Nanobody variants against bacterial dephospho-CoA kinase

The starting design was a 119-residue nanobody set against bacterial dephospho-CoA kinase. All complex structures were predicted, and effects on binding were estimated from those models rather than measured. Numbering is sequential along each chain, not by an antibody scheme.

Target: MILIALTGGIGSGKSRAAAILEEFGAHSISADRLARETLERGEDGYNEVVAFFGDEILSEGQIDRQKLAKIVFNDAEALEKLESITHPLVRNKFISETRTLPENAVVVYEIPLLAESISRQKQLDFDHVIVLESNTELRIARLVERGMSAKDAQLRIATQHSDEQRKKIATHLINNEGTLEELMSELSAWWKTFISPDFAK

Starting design: EVKLVESGGGLVQPGGSLRLSCAASGFTFSKRLMGWYRQTPGKQRDLVADINVFGETNYGDSVKGRFTISRDNTKNTVYLQMNSLKPEDTAVYYCARRERVDDEYYYYWGQGTQVTVSS

Predicted complex (target, then binder):
């Protein structure tokens, strides 16, 4: 199994890059999807998060991700508590999903906080770490297109790890400031260099 | 609109061969990974083989060495050459395109073609 981390700041285009790598034959797993699954009603993550944050984070019996996001956005201790509950559960779901895959699978794990994960725990041993780069204006525009206010987009970008911290963990930096075709071309060259030799085995 | 049409299934004796075809339309075929899956009654659909945009192939363990997937981007068609067929290869075979939308997987399936291996 080849394990690839795909990371970058919010609005950097991780989902688009993951979709392209799937057309090359990778199996992509989104940490955001796994996190949402841990917070579904009936899951351990739901019970623990509601127990800590209280019922005010609910809408119709479901965790309202916008309400939760607003609470943790301005409260570093609340965010740390939320992550202490969700990160182990997300990690376990990731491991469990990868165990259902063939031994020769190429797995892409889309993870926004890889730098923190690597520095704290080495439970995942990535063969490659792809970091996507995009300028701030493009990231804001993409987030606004998805329904976020420009002010909220600016604040979320400002609270994430800097580009310098992400570069420290990268085995490969890929610019996503051009067209879809340009991104596909860069990912194709990368795949041909680092994946295709082992994939044919 | 995505459309996948399988053909080439049928009844064959053990040790025989079949070639399946899947004609694709409604998307840019040359830029998509294509796959063949199979399903026996009461079971999930299993990956038989897939082929990426570079022509690199992947096979399920039970068919490796016996089956060959290929594609013709000029005809928007993916093929499955099945050799040395066994009774356990009896299934409905589906052509598929997998797509990720946001962070959810979505499959486009054909109608399926029956392959029956018996004497």
């Amino acid at each position: 199994m080849i394990l690839i981390a795909l990371t970058g700041g919010i609005g950097s285009g991780k989902s688009r890059a993951a979709a392209i790598l799937e057309e090359f034959g990778a199996h992509s797993i989104s940490a955001d999807r796994l996190a949402r699954e841990t917070l579904e009603r009936g899951e351990d993550g739901y019970n623990e998060v509601v127990a800590f944050f209280g019922d005010e984070i609910l809408s119709e019996g479901q965790i309202d991700r916008q309400k939760l996001a607003k609470i943790v956005f301005n409260d570093a201790e609340a965010l740390e508590k939320l992550e202490s509950i969700t990160h182990p559960l997300v990690r376990n779901k990731f491991i469990s999903e990868t165990r259902t895959l063939p031994e020769n699978a190429v797995v892409v794990y889309e993870i926004p906080l890889l730098a923190e994960s690597i520095s704290r725990q080495k439970q995942l041993d990535f063969d490659h770490v792809i970091v996507l780069e995009s300028n701030t204006e493009l990231r804001i525009a993409r987030l606004v297109e998805r329904g976020m206010s420009a002010k909220d987009a600016q604040l979320r970008i400002a609270t994430q790890h800097s580009d310098e911290q992400r570069k420290k963990i990268a085995t490969h930096l890929i610019n996503n400031e051009g067209t879809l075709e340009e991104l596909m071309s860069e990912l194709s060259a990368w795949w041909k260099t680092f994946i295709s030799p082992d994939f044919a085995k | 609109e995505v459309k996948l049409v399988e053909s080439g299934g049928g009844l064959v004796q053990p040790g025989g061969s079949l070639r399946l075809s899947c004609a694709a339309s409604g998307f840019t075929f040359s830029k998509r990974l294509m796959g063949w899956y199979r399903q026996t009654p009461g079971k999930q659909r299993d990956l038989v083989a897939d082929i990426n945009v570079f022509g690199e192939t992947n096979y399920g363990d039970s068919v490796k060495g016996r089956f060959t997937i290929s594609r013709d981007n000029t005809k928007n068609t993916v093929y499955l050459q099945m050799n040395s067929l066994k009774p356990e290869d009896t299934a409905v075979y589906y052509c598929a395109r997998r797509e990720r939308v946001d962070d959810e997987y979505y499959y486009y399936w054909g109608q399926g073609t029956q392959v029956t291996v018996s004497s």

The binder straddled the end of a target helix. In CDR1, Arg32 and Leu33 held target Glu23. In CDR2, Asn52, Val53 and Phe54 gathered around target Phe24, while Glu56 and Asn58 hydrogen-bonded to target Trp191 and Asn104, respectively. CDR3 covered a polar surface including target Glu22, Ser28, Arg36 and Glu110.

Predicted binding remained comparable after replacement of asparagine 52 with histidine. The ring lay against target Glu23, Phe24 and Gly25 but lacked asparagine's hydrogen bond to the Phe24 backbone. The pose shifted, with binder Val53 gaining a backbone hydrogen bond and binder Glu56 losing its contacts, perhaps an even trade. The baseline was unchanged.

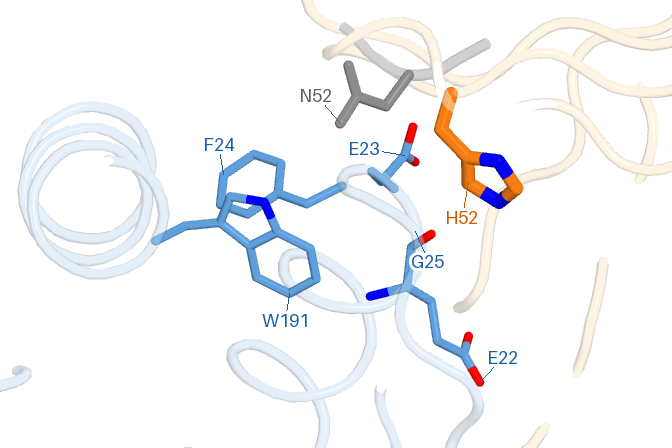
Asparagine 52 (gray) to histidine (orange), with target Glu23, Phe24 and Gly25 (blue). Throughout, dashed lines are the polar contacts of just the one model drawn; the discussion ignores those that don't recur across predictions.

Changing leucine 33 to lysine loosened the modelled grip, so leucine stayed. Lysine kept the same contacts with target Glu23 and formed no salt bridge. The losses appeared in CDR3, including binder Arg98's hydrogen bond to target Ala26, suggesting an indirect cost.

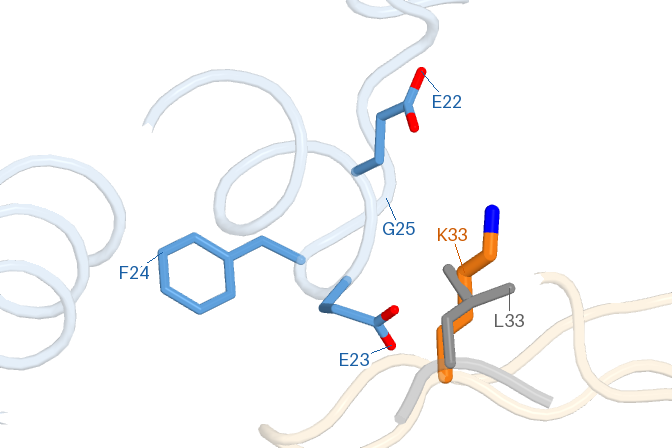
Leucine 33 to lysine, with target Glu22 through Gly25.

Carrying arginine 100 to tyrosine, the binder was expected to attach more firmly. A salt bridge with target Glu110 became a hydrogen bond, and the ring rested against target Ala18, Glu22 and Ser28. Binder Arg98 also gained a salt bridge with target Glu22, so the benefit may have involved the wider loop. This variant became the baseline.

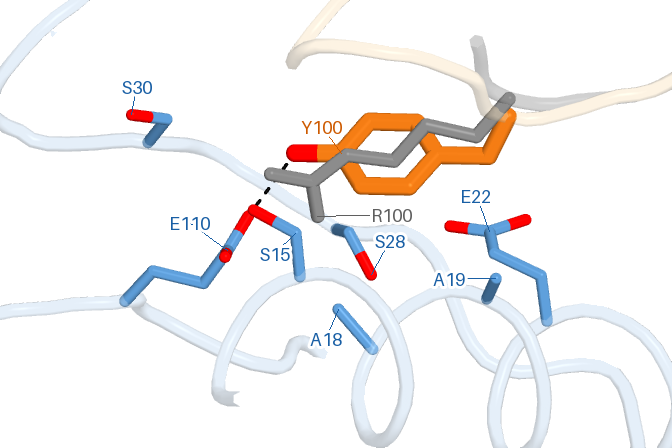
Arginine 100 to tyrosine, with target Ala18, Glu22, Ser28 and Glu110.

With leucine 33 to serine, asparagine 52 to lysine and phenylalanine 54 to leucine, the variant was predicted to be far weaker and was dropped. Serine added hydrogen bonds to target Glu23, but lysine lost the bond to target Phe24, and leucine did not reach target Ser188. Binder Glu56 and Asn58 also lost their hydrogen bonds. A disturbed CDR2 seemed likely, though no single replacement could be blamed.

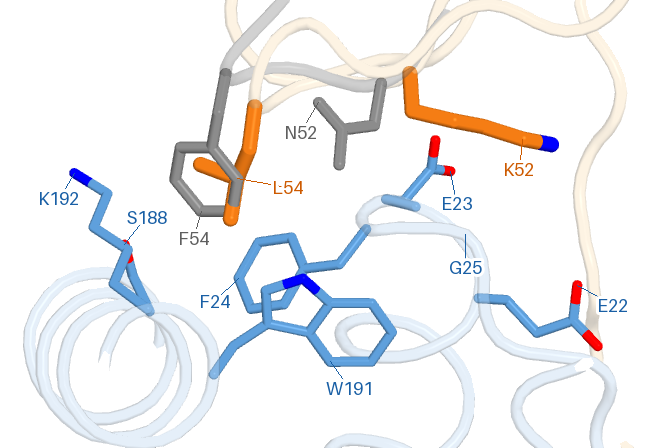
Phenylalanine 54 to leucine and asparagine 52 to lysine, with target Phe24, Ser188 and Trp191.

Computed binding stayed about level after arginine 32 was changed to lysine. Either positive side chain formed the salt bridge with target Glu23, which probably made them interchangeable. The baseline kept arginine.

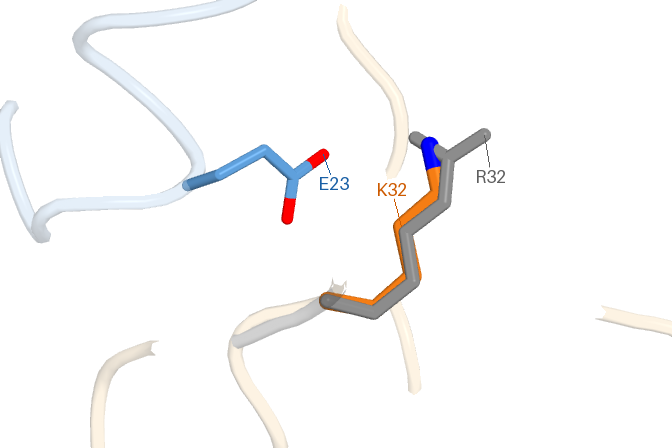
Arginine 32 to lysine, with target Glu23.

The binder was altered by leucine 33 to valine, phenylalanine 54 to histidine and tyrosine 100 to asparagine. Its predicted grip loosened greatly, and the baseline stood. The variant could not be placed reliably, leaving its contacts unknown. Shrinking a contact residue in every CDR may have removed too much packing around target Glu22, Glu23 and Phe24.

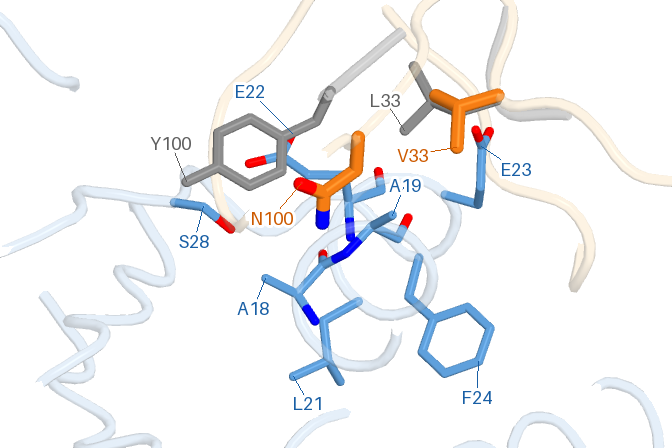
Tyrosine 100 to asparagine and leucine 33 to valine, laid onto the baseline pose, with target Ala18, Glu22 and Glu23.

Carrying tyrosine 100 to lysine, the binder was expected to attach about as firmly. Lysine exchanged the ring's packing and its bond to target Glu110 for a salt bridge with target Glu22 and hydrogen bonds to target Ser28. This acidic patch apparently accepted either arrangement, although the contacts did not explain why arginine had fared worse. Tyrosine was retained.

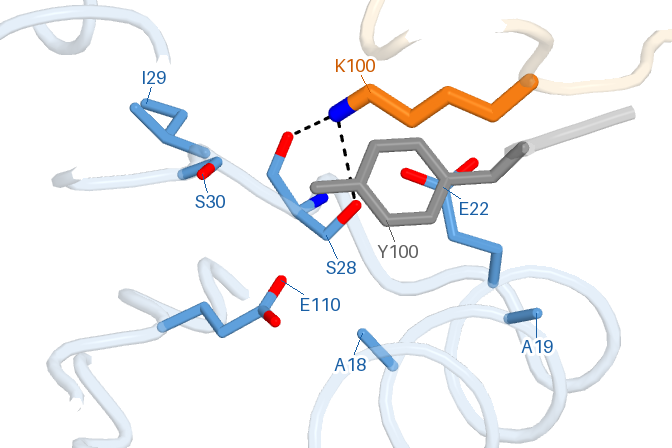
Tyrosine 100 to lysine, with target Glu22, Ser28 and Glu110.

With asparagine 58 changed to leucine, the variant was a stronger binder in the predictions. It gave up a hydrogen bond to target Asn104 and nestled against target Pro102, Asn104 and Ala105, where proline and alanine plausibly suited a nonpolar partner. The binder's framework joined in, with Leu47 meeting target Pro102 and Asp61 bonding to the backbone of target Glu103. The replacement was carried forward.

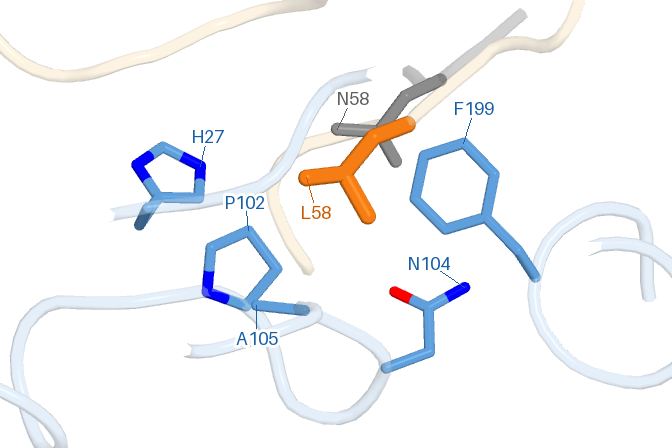
Asparagine 58 to leucine, with target Pro102, Asn104 and Ala105.

Predicted binding deteriorated sharply after leucine 33 was changed to aspartate. Leucine had rested against target Glu23 and Gly25, whereas the variant yielded no dependable binding geometry. A negative charge beside target Glu22 and Glu23 was probably repelled. Leucine stayed.

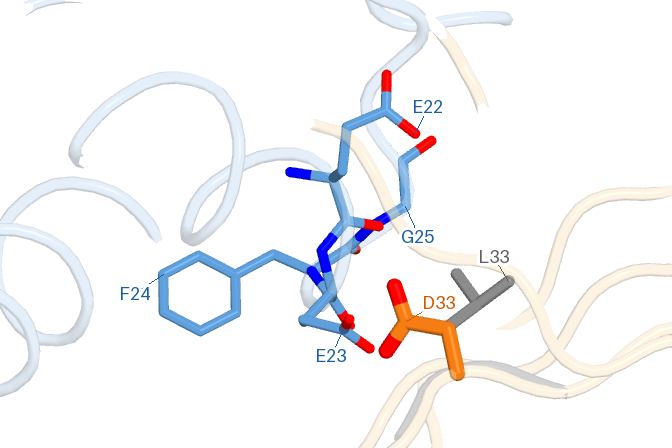
Leucine 33 to aspartate, laid onto the baseline pose, with target Glu22, Glu23 and Gly25.

The binder was altered by asparagine 52 to aspartate, leucine 58 to isoleucine and glutamate 104 to glutamine. Its modelled grip became far looser and its placement uncertain, so none was kept. Binder Glu104 had only grazed target Arg33, making the other positions likelier causes. Aspartate lacks the amide that had bonded to the backbone of target Phe24, and isoleucine may have fitted differently against target Pro102.

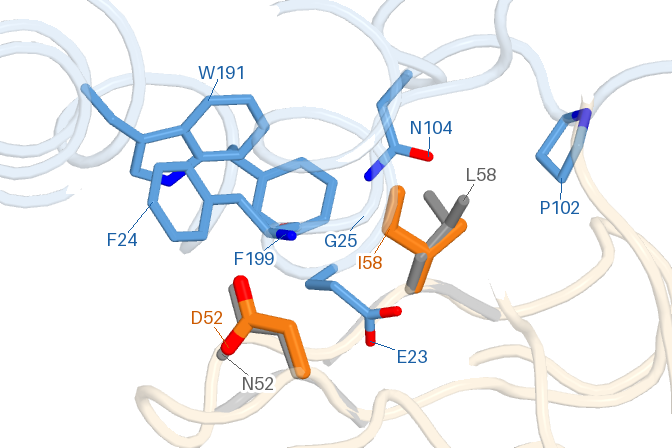
Leucine 58 to isoleucine and asparagine 52 to aspartate, laid onto the baseline pose, with target Phe24, Pro102 and Asn104.

Carrying asparagine 52 to valine, phenylalanine 54 to proline and glutamate 56 to glutamine, the binder was expected to attach much less firmly. No trustworthy complex emerged, and the baseline held. The original residues had engaged target Phe24, Trp191 and Ser196. Losing a hydrogen-bonding side chain and an aromatic ring while constraining the loop with proline may have undone that fit.

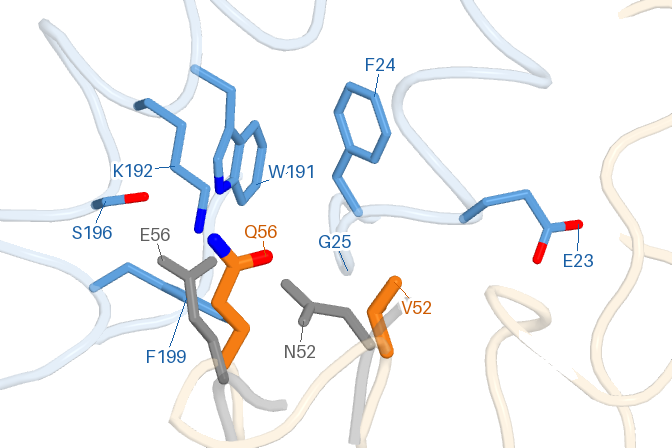
Glutamate 56 to glutamine and asparagine 52 to valine, laid onto the baseline pose, with target Phe24, Trp191 and Ser196.

With lysine 31 to glutamate, aspartate 103 to glycine and tyrosine 105 to threonine, the variant was predicted to be stronger and became the baseline. Binder position 31 remained peripheral. Glycine kept a backbone hydrogen bond to target Arg33 and gave up the salt bridge with target Arg36, but removed a negative charge near target Glu110. Threonine lost tyrosine's hydrogen bonds to target Glu22 and Ser28, while binder Arg98 settled against target Glu22 and His27 and hydrogen-bonded to the latter. Room for that arginine or reduced repulsion may have helped, but the replacements were not tested separately.

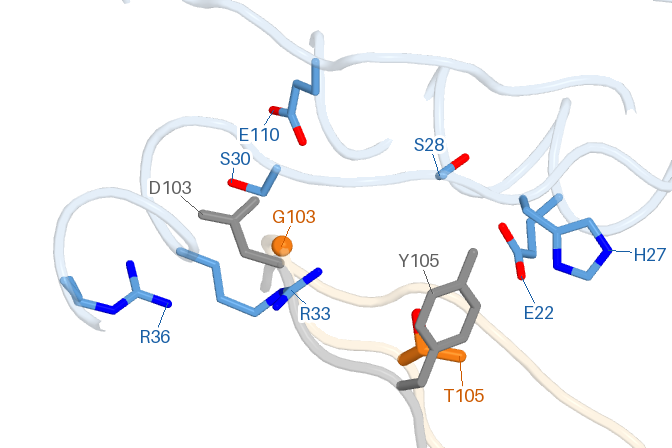
Aspartate 103 to glycine and tyrosine 105 to threonine, with target Glu22, His27, Arg36 and Glu110.

Computed binding fell steeply after arginine 98 was changed to tyrosine. Arginine had supplied a salt bridge to target Glu22 and hydrogen bonds to target His27 and the Ala26 backbone. The neutral ring merely brushed target Glu22 and Glu23, suggesting that this site needed arginine's charge and reach. Arginine stayed.

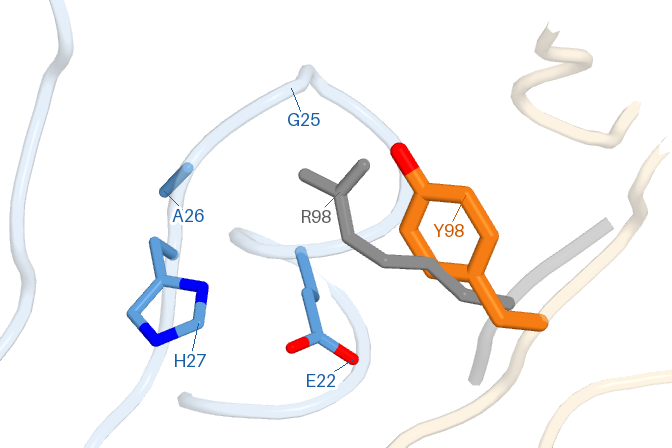
Arginine 98 to tyrosine, with target Glu22, Ala26 and His27.

The binder was altered by methionine 34 to leucine, valine 101 to isoleucine and glycine 103 to aspartate. Its predicted grip was about the same, and the baseline stood. Neither of the first two positions made steady target contact, before or after. Aspartate regained the salt bridge with target Arg36 as binder Glu104 lost its own. That tolerance argued against aspartate's removal alone explaining the earlier gain.

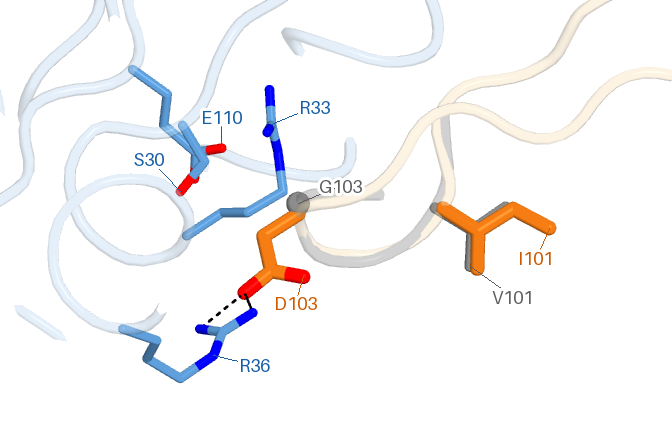
Glycine 103 to aspartate and valine 101 to isoleucine, with target Arg33, Arg36 and Glu110.

Carrying glutamate 56 to glutamine, arginine 98 to serine and tyrosine 100 to threonine, the binder was expected to attach far less firmly and was set aside. Its position was too uncertain for contacts to be read. The short CDR3 side chains probably could not reach target Glu22, His27 and Glu110 as their predecessors had, though glutamine may also have contributed.

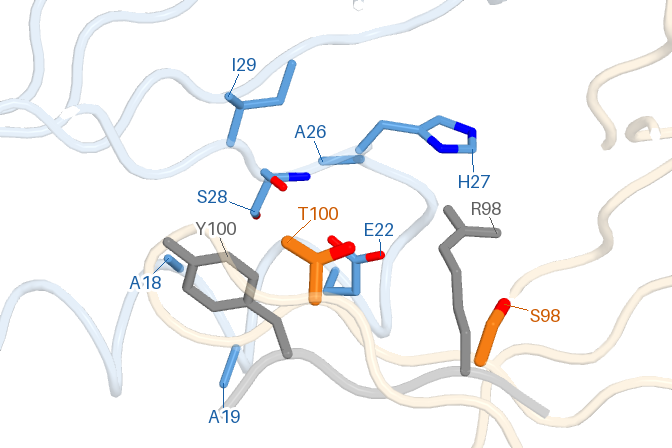
Tyrosine 100 to threonine and arginine 98 to serine, laid onto the baseline pose, with target Glu22, His27 and Ser28.

The best design combined lysine 31 to glutamate, asparagine 58 to leucine, arginine 100 to tyrosine, aspartate 103 to glycine and tyrosine 105 to threonine. It was predicted to bind far better than the start, with a confidently modelled interface.

Final design: EVKLVESGGGLVQPGGSLRLSCAASGFTFSERLMGWYRQTPGKQRDLVADINVFGETLYGDSVKGRFTISRDNTKNTVYLQMNSLKPEDTAVYYCARREYVDGETYYYWGQGTQVTVSS

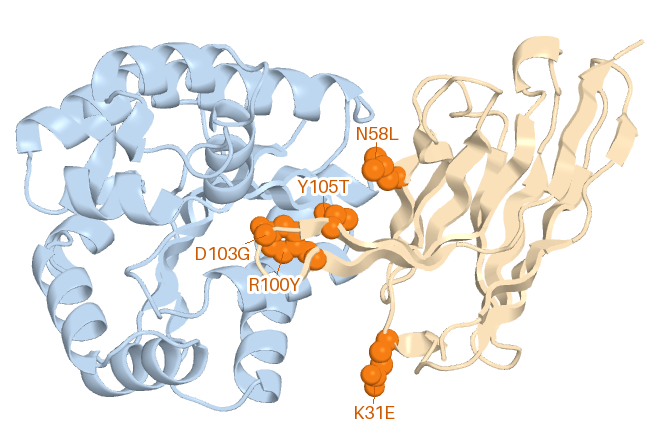
The final complex, with the target pale blue, the binder pale orange and the replaced side chains as orange spheres.

Overall, the predictions favored arginine at binder position 98, facing target Glu22 and His27, supported by tyrosine or lysine at 100. They favored leucine at 33 against target Glu23 and Gly25, and leucine at 58 against the target's Pro102 loop. Binder Asn52, Phe54 and Glu56 supplied hydrogen bonds and aromatic packing around target Phe24 and Trp191, although histidine was tolerated at 52 and the other two were never changed alone. Binder positions 32, 34, 101 and 103 accepted the alternatives tried. The models disfavored either charge at 33, especially a negative one, loss of arginine at 98, and combined replacements that stripped packing and hydrogen bonds from around target Glu22 through Phe24.